Biochemist: A tryptophan sits in a loop just ahead of a β-strand on our target, a DUF971 domain-containing protein from an unclassified Acuticoccus.

The target sequence is: MSDFSWPAELRINADRNCLAVHYPDGTVEPLDAEYLRVFTPSAERTGHGGRRTVIGGKAKVRIDAVAPIGRYAVRISFDDGHSTGIYPLTSLHTLAAEHGANWAQYEAELAALGLDRDRPGSAPAPLNKTSAALSD

The starting design, a 66-residue minibinder, is: PPPPDPDDTVLLQFDERGVFVVGPRRVARRLARALRRGLAAGRRLARRLRAEGVDVRVYDLDRPPQ

Predicted structure:
């Protein structure tokens, strides 16, 4: 089991649409609630049978709560009723670091599937014969 | 500089045993200071704050929250 440094503070802003990870060295990694929600590590996204689900319709989602799970992860609950996402703290860092690429691919997948950030809907990720960039 | 936003909610790790405080930023930091003086006294303060309607919680991974 690897050791790792705990962030100094996880902060949910007053509007509840952002989780900011504050580190002891002063680094801050903001994560939008929508981003956390549509990249949830729960079975809703990771799927059965090996294909992950692309989740739309979460543009206005808000964070209801954050609670520790063990020493190295948090459960994040959202106002759409989703509360099954357990995010390792290392995954919060990875999500922050990879946000640009992840979001660009997510928008491309929404378009390819006829999904929308504002309307409910989800679908299996598109099959891709030449790239594993969508695999998590 | 703009005025402070309304209270943020924070999760703070208080000590290495996995005691955490969750609540409005100002209250959570005050409670963390009280917990450093004594775990029982800090838990009593948390109960008083909750009785007054302040949404604050203390998680101890070895014990349920109070």
């Amino acid at each position: 089991m690897s050791d790792f440094s705990w962030p100094a503070e996880l902060r949910i802003n007053a509007d509840r649409n952002c989780l900011a990870v504050h580190y002891p060295d002063g680094t801050v990694e903001p994560l939008d609630a929508e981003y956390l929600r549509v990249f949830t590590p729960s079975a809703e996204r990771t799927g059965h049978g090996g294909r992950r689900t692309v989740i739309g319709g979460k543009a206005k989602v808000r964070i209801d709560a954050v609670a520790p799970i063990g020493r190295y992860a948090v459960r994040i609950s959202f106002d759409d009723g989703h509360s099954t996402g357990i995010y390792p703290l290392t995954s919060l860092h990875t999500l922050a670091a990879e946000h640009g690429a992840n979001w660009a691919q997510y928008e491309a997948e929404l378009a390819a599937l006829g999904l929308d950030r504002d309307r409910p809907g989800s679908a299996p990720a598109p099959l891709n014969k030449t790239s594993a960039a969508l695999s998590d | 500089p703009p005025p402070p936003d309304p209270d943020d909610t924070v999760l703070l790790q208080f000590d290495e045993r996995g005691v955490f405080v969750v609540g409005p930023r100002r209250v959570a930091r005050r409670l963390a200071r009280a917990l450093r003086r004594g775990l029982a006294a800090g838990r009593r303060l948390a109960r008083r704050l909750r009785a007054e309607g302040v949404d604050v919680r203390v998680y101890d991974l070895d014990r349920p929250p109070q």

How do they meet?

Structural biologist: Every structure and binding outcome here is computed, not measured. The binder's first strand pairs with that target strand, with backbone hydrogen bonds from binder Thr9 and Leu11 to target Ile12 and Leu10. Each step is compared with the template, meaning the best design so far.

Biochemist: If we adopt Leu11→Val in that first strand, is it worth keeping?

Structural biologist: No, predicted binding declines sharply. Leu11 rests against target Val66 and Ala67, whereas the variant cannot be placed reliably on the target. Valine is one carbon shorter and may not reach that hydrophobic patch. Leucine stays.

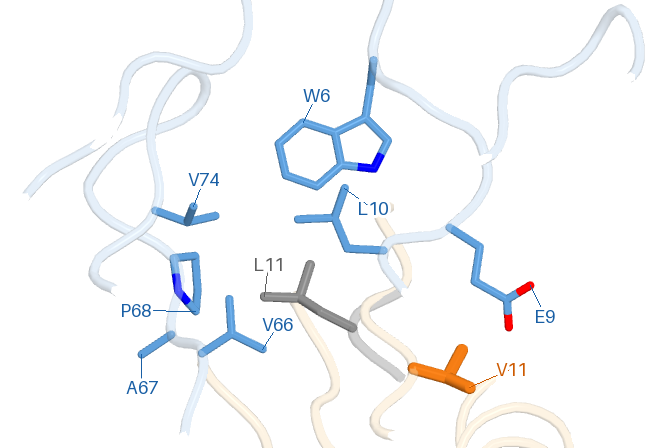
Leu11→Val laid onto the earlier pose, with the old side chain gray, the new one orange, and target residues, including Leu10, Val66 and Ala67, blue. The close-ups each come from a single predicted structure, whose polar contacts are dashed; some don't hold up in repeat predictions, and the text doesn't count them.

Biochemist: Does Phe20→Val, in the second strand, weaken or strengthen the association?

Structural biologist: It weakens it in the prediction, so phenylalanine stays. Both side chains contact target Pro68. An aromatic face stacks well on a proline ring, and I infer that a small aliphatic group makes a poorer partner.

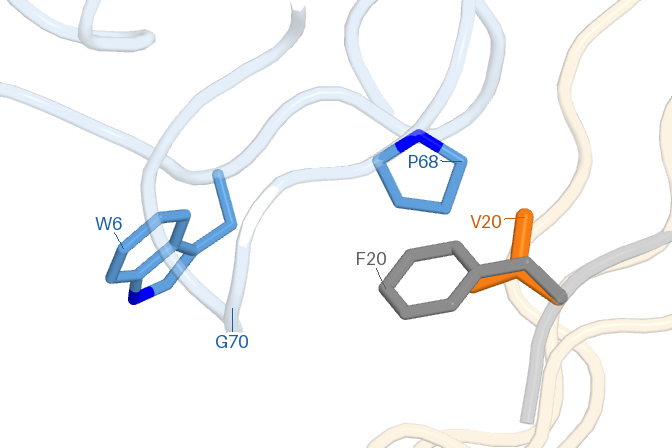
Phe20→Val with target Trp6, Pro68 and Gly70.

Biochemist: Is Leu61→Thr likely to hurt the interaction?

Structural biologist: No, it is expected to stay about the same. This loop leucine lies against target Gly70, and the smaller, more polar threonine touches both Gly70 and Pro68. The added contact brings no clear benefit, and the template is unchanged.

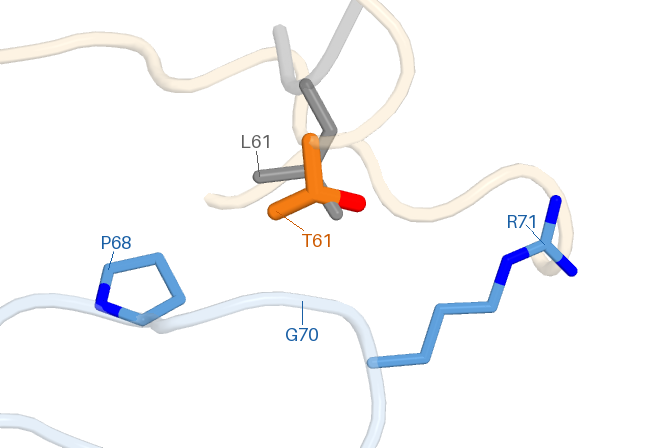
Leu61→Thr with target Pro68, Gly70 and Arg71.

Biochemist: Before I put Leu11→Ala on the order sheet, does it hurt binding?

Structural biologist: Yes, predicted binding suffers, so leave it off. No dependable pose emerges, and a methyl group probably cannot replace leucine against target Val66 and Ala67. Yet the penalty is milder than with valine, so size cannot be the whole explanation.

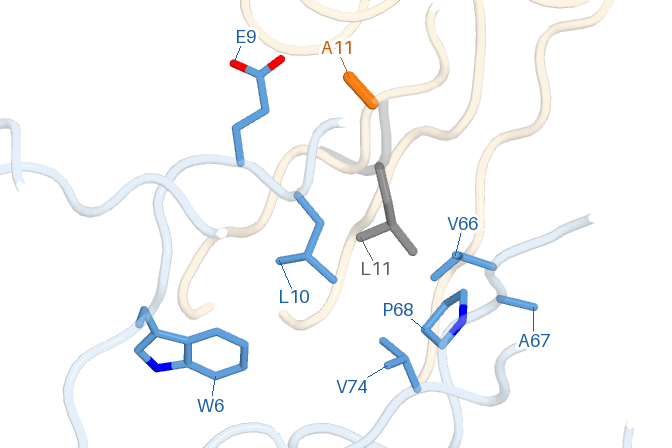
Leu11→Ala with target Leu10, Val66 and Ala67.

Biochemist: Does Phe20→Leu undermine what the template already does well?

Structural biologist: Yes, severely, according to the prediction. Where phenylalanine has a defined seat on target Pro68, the leucine variant has no trustworthy placement. Hydrophobicity alone seems insufficient here, though the contacts don't explain why leucine fares worse than valine. We keep the ring.

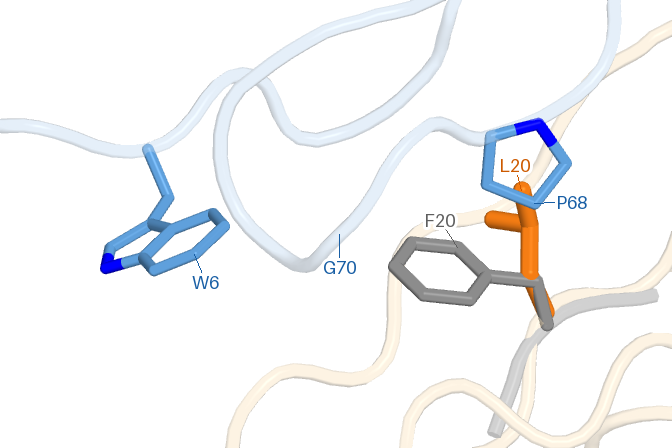
Phe20→Leu with target Trp6, Pro68 and Gly70.

Biochemist: In which direction does Leu11→Ile/Arg17→Thr shift affinity?

Structural biologist: Downward; computed affinity drops steeply, and neither change is kept. In the template, Leu11 pairs with target Leu10, and loop residue Arg17 makes a backbone hydrogen bond to target Arg71. The variant's position is uncertain, and this step cannot apportion blame between the changes.

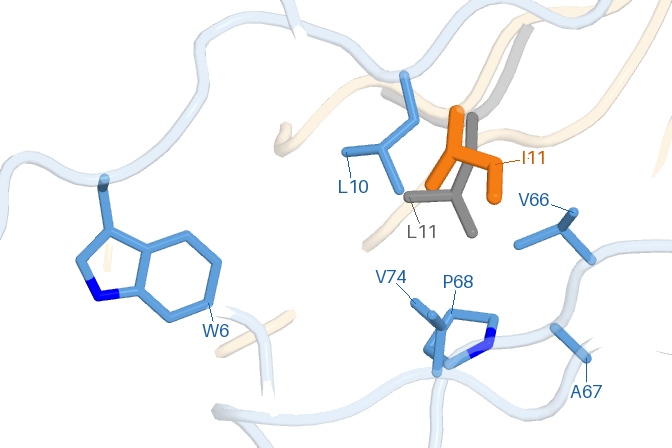
Leu11→Ile with target Leu10, Val66, Ala67 and Pro68.

Biochemist: Would Gly18→Tyr be worth keeping for binding?

Structural biologist: No, modelled binding declines greatly. Gly18 only grazes target Arg71, and with tyrosine the binder finds no convincing pose. Glycine allows backbone angles that other residues resist, so this loop may need its flexibility or simply lack room for a ring.

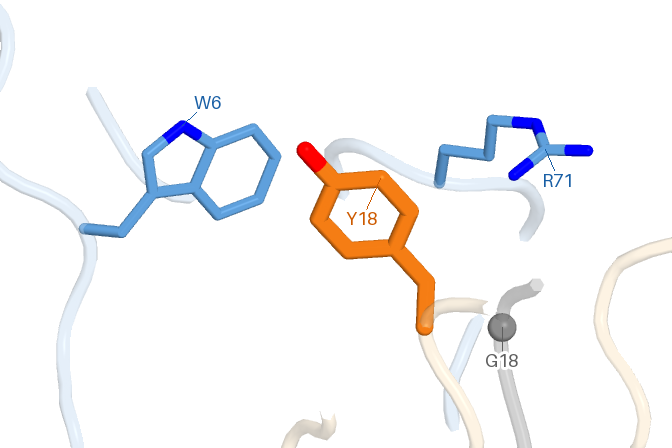
Gly18→Tyr with target Trp6 and Arg71.

Biochemist: Does Val10→Ile strengthen or weaken the association?

Structural biologist: It is predicted to weaken it greatly, so valine stays. Val10, on the pairing strand, leans on target Arg11, while the variant has no reliable placement. Both residues suit strands, which suggests that the extra carbon fits poorly against the target.

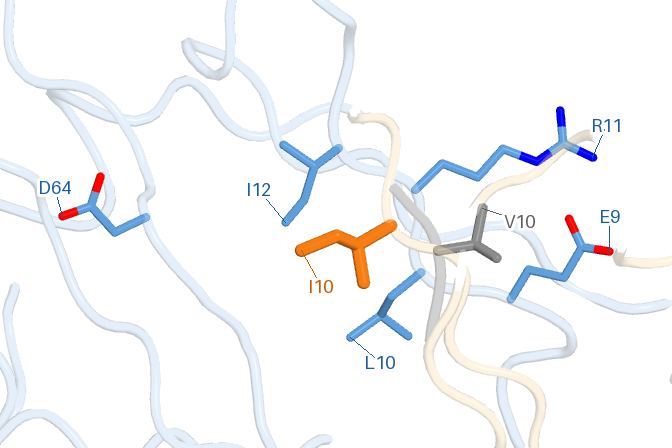
Val10→Ile with target Glu9, Leu10, Arg11 and Ile12.

Biochemist: Should I expect Leu61→Ile to hurt the interaction?

Structural biologist: No, it is predicted to help, and this becomes the template. Isoleucine lies against target Gly70 just as leucine does, so the contacts don't explain the gain. Branching nearer the backbone might steady the binder's loop.

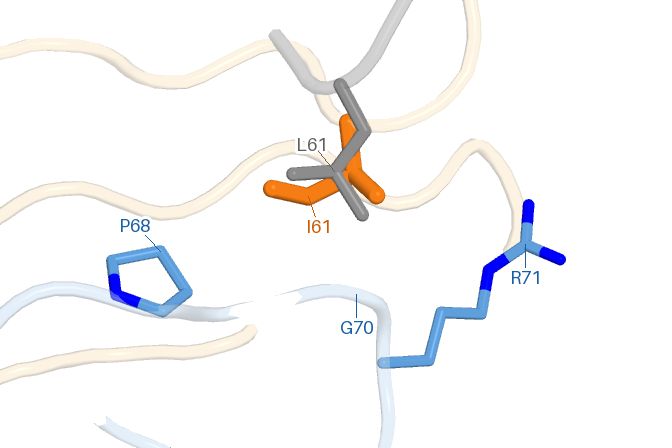
Leu61→Ile with target Pro68, Gly70 and Arg71.

Biochemist: Before I order Val10→Ile/Arg17→Glu, does it hurt binding?

Structural biologist: Yes, binding suffers in the model, and the template stands. Val10 now contacts target Glu9 and Arg11, but isoleucine only skims that strand. Binder residue 17 hardly reaches target Arg71 with either charge. Elsewhere, binder Asp8 loses its packing against target Asn13, while binder Arg25 meets Arg11. The loss agrees with the earlier Val10→Ile result, although glutamate's share is unknown.

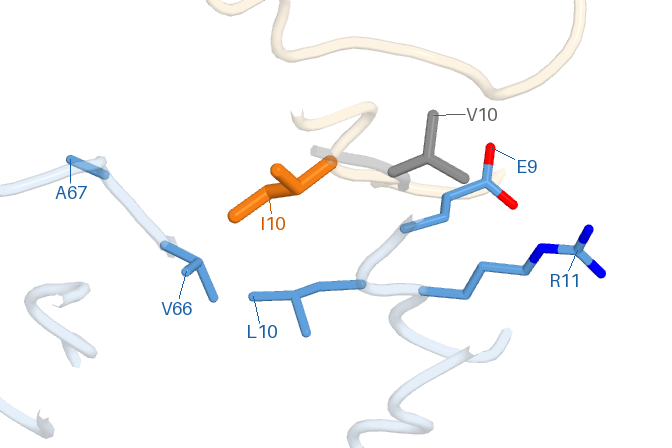
Val10→Ile with target Glu9, Leu10 and Arg11.

Biochemist: Does Asp7→Trp undermine the template?

Structural biologist: Yes, predicted binding falls a long way, so aspartate stays. Asp7, in the loop before the first strand, just brushes target Ala14, and the variant cannot be positioned with confidence. So faint a contact explains little; perhaps the bulky indole disturbs the loop.

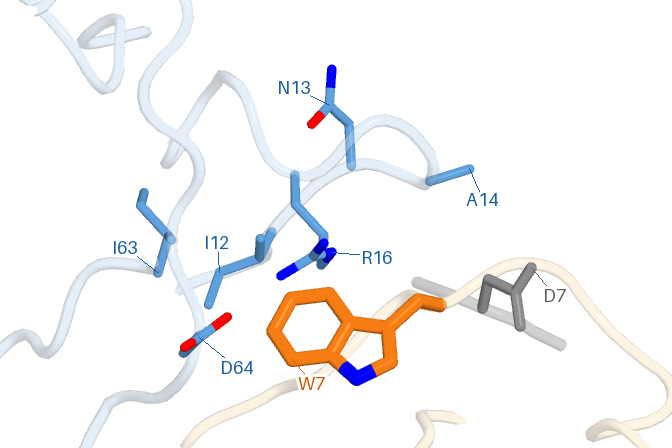
Asp7→Trp with target Asn13, Ala14 and Arg16.

Biochemist: Which way does Leu12→Arg move affinity?

Structural biologist: Upward; affinity is expected to rise, and arginine joins the template. Leucine at this strand position lies against target Glu9 without answering its charge. Arginine preserves the packing and adds a salt bridge, the likely source of the gain. Binder Arg25 also comes against target Arg11.

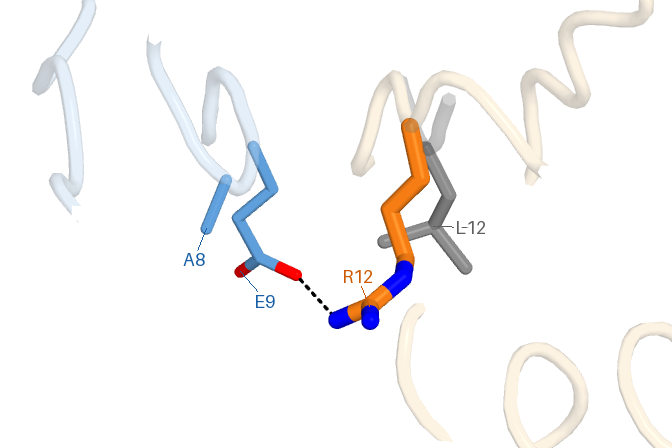
Leu12→Arg with target Ala8 and Glu9.

Biochemist: If we adopt Asp5→Ser/Gln13→Pro, is the pair worth keeping?

Structural biologist: Yes, predicted binding improves, and both loop changes carry forward. Serine gives up aspartate's faint contact with target Ala14, and residue 13 only grazes target Ala8 either way. The neighbours shift more: binder Phe14 settles against target Trp6 and Pro7, and binder Leu11 trades packing on Ala67 for Leu10. Proline may shape the backbone to present Phe14, but neither change is isolated.

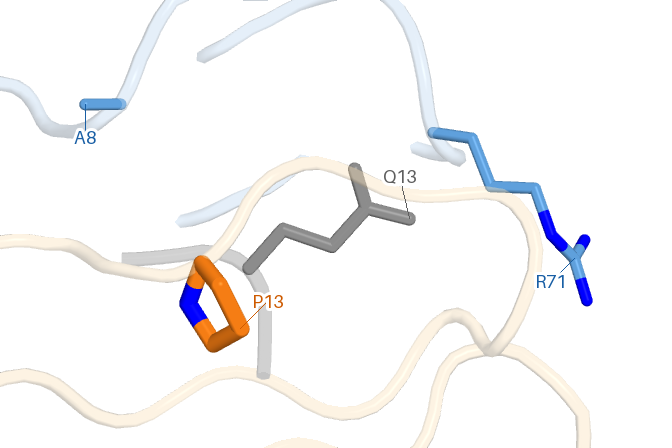
Gln13→Pro with target Ala8 and Arg71.

Biochemist: Does Leu11→Tyr weaken or strengthen the association?

Structural biologist: It weakens it drastically in the prediction, and is dropped. Leu11 now nestles among target Leu10, Val66 and Pro68, whereas tyrosine leaves no credible pose. Its long ring and polar hydroxyl probably don't fit that nonpolar space.

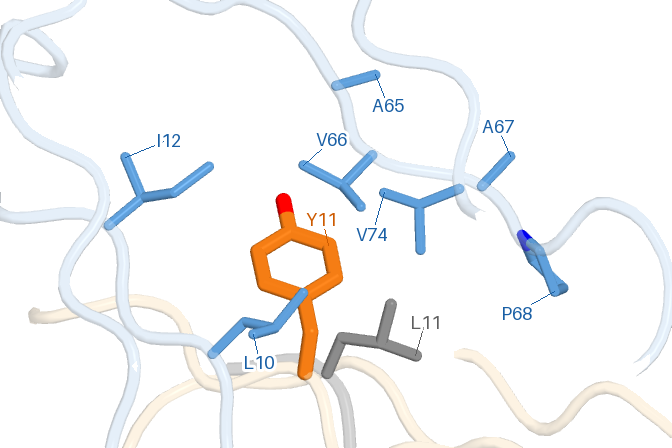
Leu11→Tyr with target Leu10, Val66, Pro68 and Val74.

Biochemist: Is Glu16→Tyr likely to harm the interaction?

Structural biologist: Yes, the predicted harm is large, so glutamate stays. This loop residue's backbone hydrogen bond to target Arg71 gives way to a glancing touch. Binder Phe14 leaves target Trp6 and Pro7, and Leu11 shifts its packing from Leu10 back to Ala67. Binder Pro13 and Phe20 pick up Trp6, apparently without compensating. A new side chain can thus cost a bond made by the backbone.

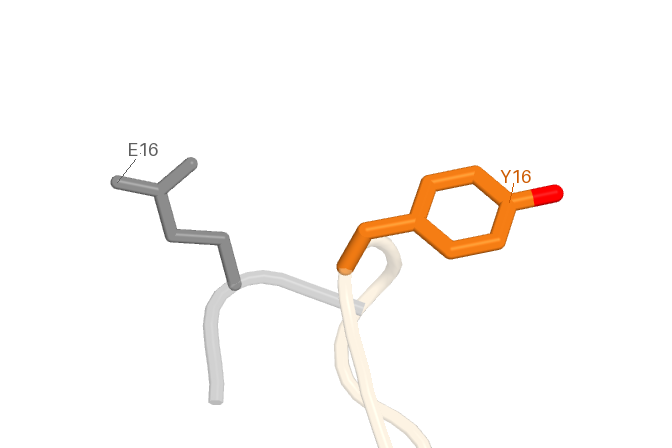
Glu16→Tyr, with the old binder laid onto the new pose and no target residue near enough to draw.

Biochemist: Before Leu11→Ile goes on the order sheet by itself, does it hurt binding?

Structural biologist: No, it is computed to be essentially neutral. Isoleucine retains the backbone bond to target Leu10 and the packing with Leu10, Val66 and Pro68, while binder Phe14 gains target Val74. The earlier paired loss may therefore reflect Arg17→Thr or the older template. With no clear gain, leucine stays.

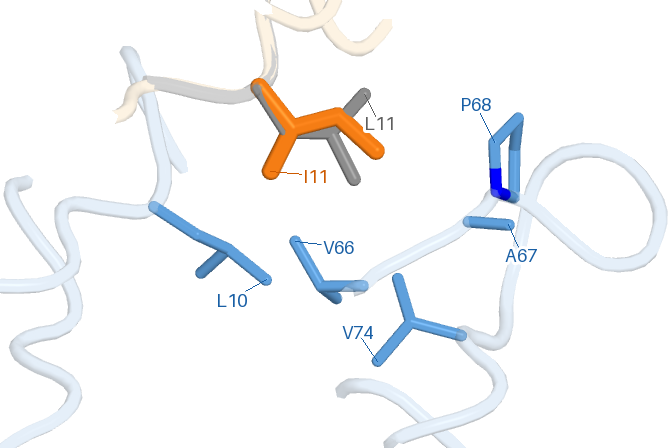
Leu11→Ile with target Leu10, Val66, Pro68 and Val74.

Biochemist: Does Gly23→Ser undermine what the template does well?

Structural biologist: No, it builds on it, improving predicted binding, and is carried forward. Neither residue at this second-strand position makes lasting contact with the target, but binder Phe20 gains packing against target Arg71. Serine generally suits strands better than glycine, so it may act by steadying the binder's sheet.

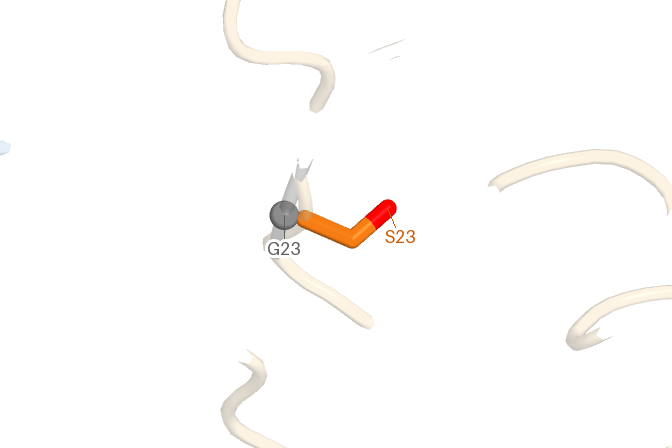
Gly23→Ser, with no target residue near enough to draw.

Biochemist: In which direction does Pro2→Leu/Glu16→Asp shift affinity?

Structural biologist: Downward; predicted affinity drops, and the template holds. Pro2, near the binder's amino terminus, rests on target Asn13 and Cys18, while leucine makes no stable contact. Aspartate keeps the charge at position 16 but loses the backbone bond to target Arg71. Binder Phe14 also loses target Pro7 and Glu9, and Leu11 swaps packing on Leu10 for Ala67. Either change could be responsible.

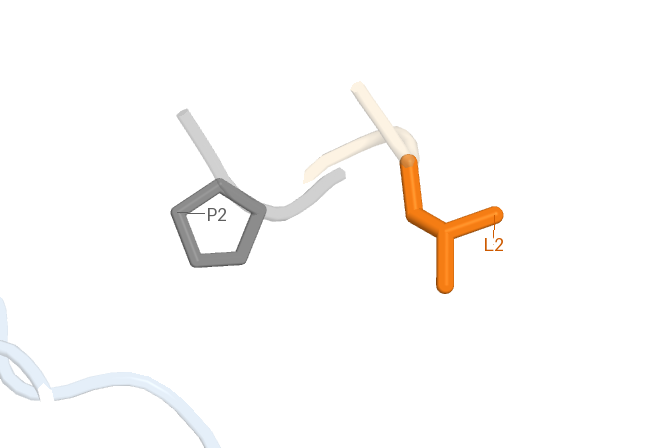
Pro2→Leu, with the old binder laid onto the new pose and no target residue near enough to draw.

Biochemist: Which design is best overall?

Structural biologist: The one carrying Asp5→Ser/Leu12→Arg/Gln13→Pro/Gly23→Ser/Leu61→Ile. It is predicted to bind far better than the start, with a confidently modelled interface.

Its sequence is: PPPPSPDDTVLRPFDERGVFVVSPRRVARRLARALRRGLAAGRRLARRLRAEGVDVRVYDIDRPPQ

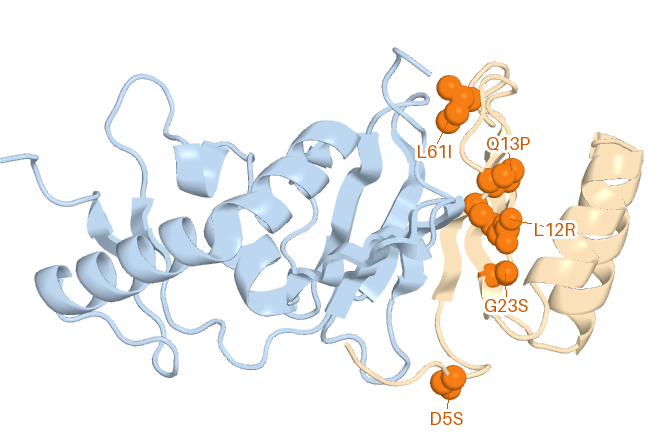
The whole final complex, with the target pale blue, the binder pale orange, and side chains that differ from the start as orange spheres.

Biochemist: So what does this target want from a binder?

Structural biologist: The predictions favor a strand paired with target Leu10 and Ile12 through binder Leu11 and Thr9. Along it, they prefer a compact valine at 10, leucine at 11 against target Leu10 and Val66, and arginine at 12 opposite target Glu9. Isoleucine also serves at 11, at least in a later template.

Beside that strand, binder Phe14 covers target Trp6 and Pro7, and binder Tyr59 meets Ala67 and Pro68, though neither is varied here. Around target Pro68 and Gly70, the models favor an aromatic ring at binder position 20 and isoleucine at 61. They also favor keeping binder Glu16, with its backbone bond to target Arg71, and serine at 23 as probable support for the fold.

They argue against shrinking residue 11 or giving it a tyrosine, enlarging Val10, making residue 20 aliphatic, and putting bulky aromatics at loop positions 7, 16 or 18.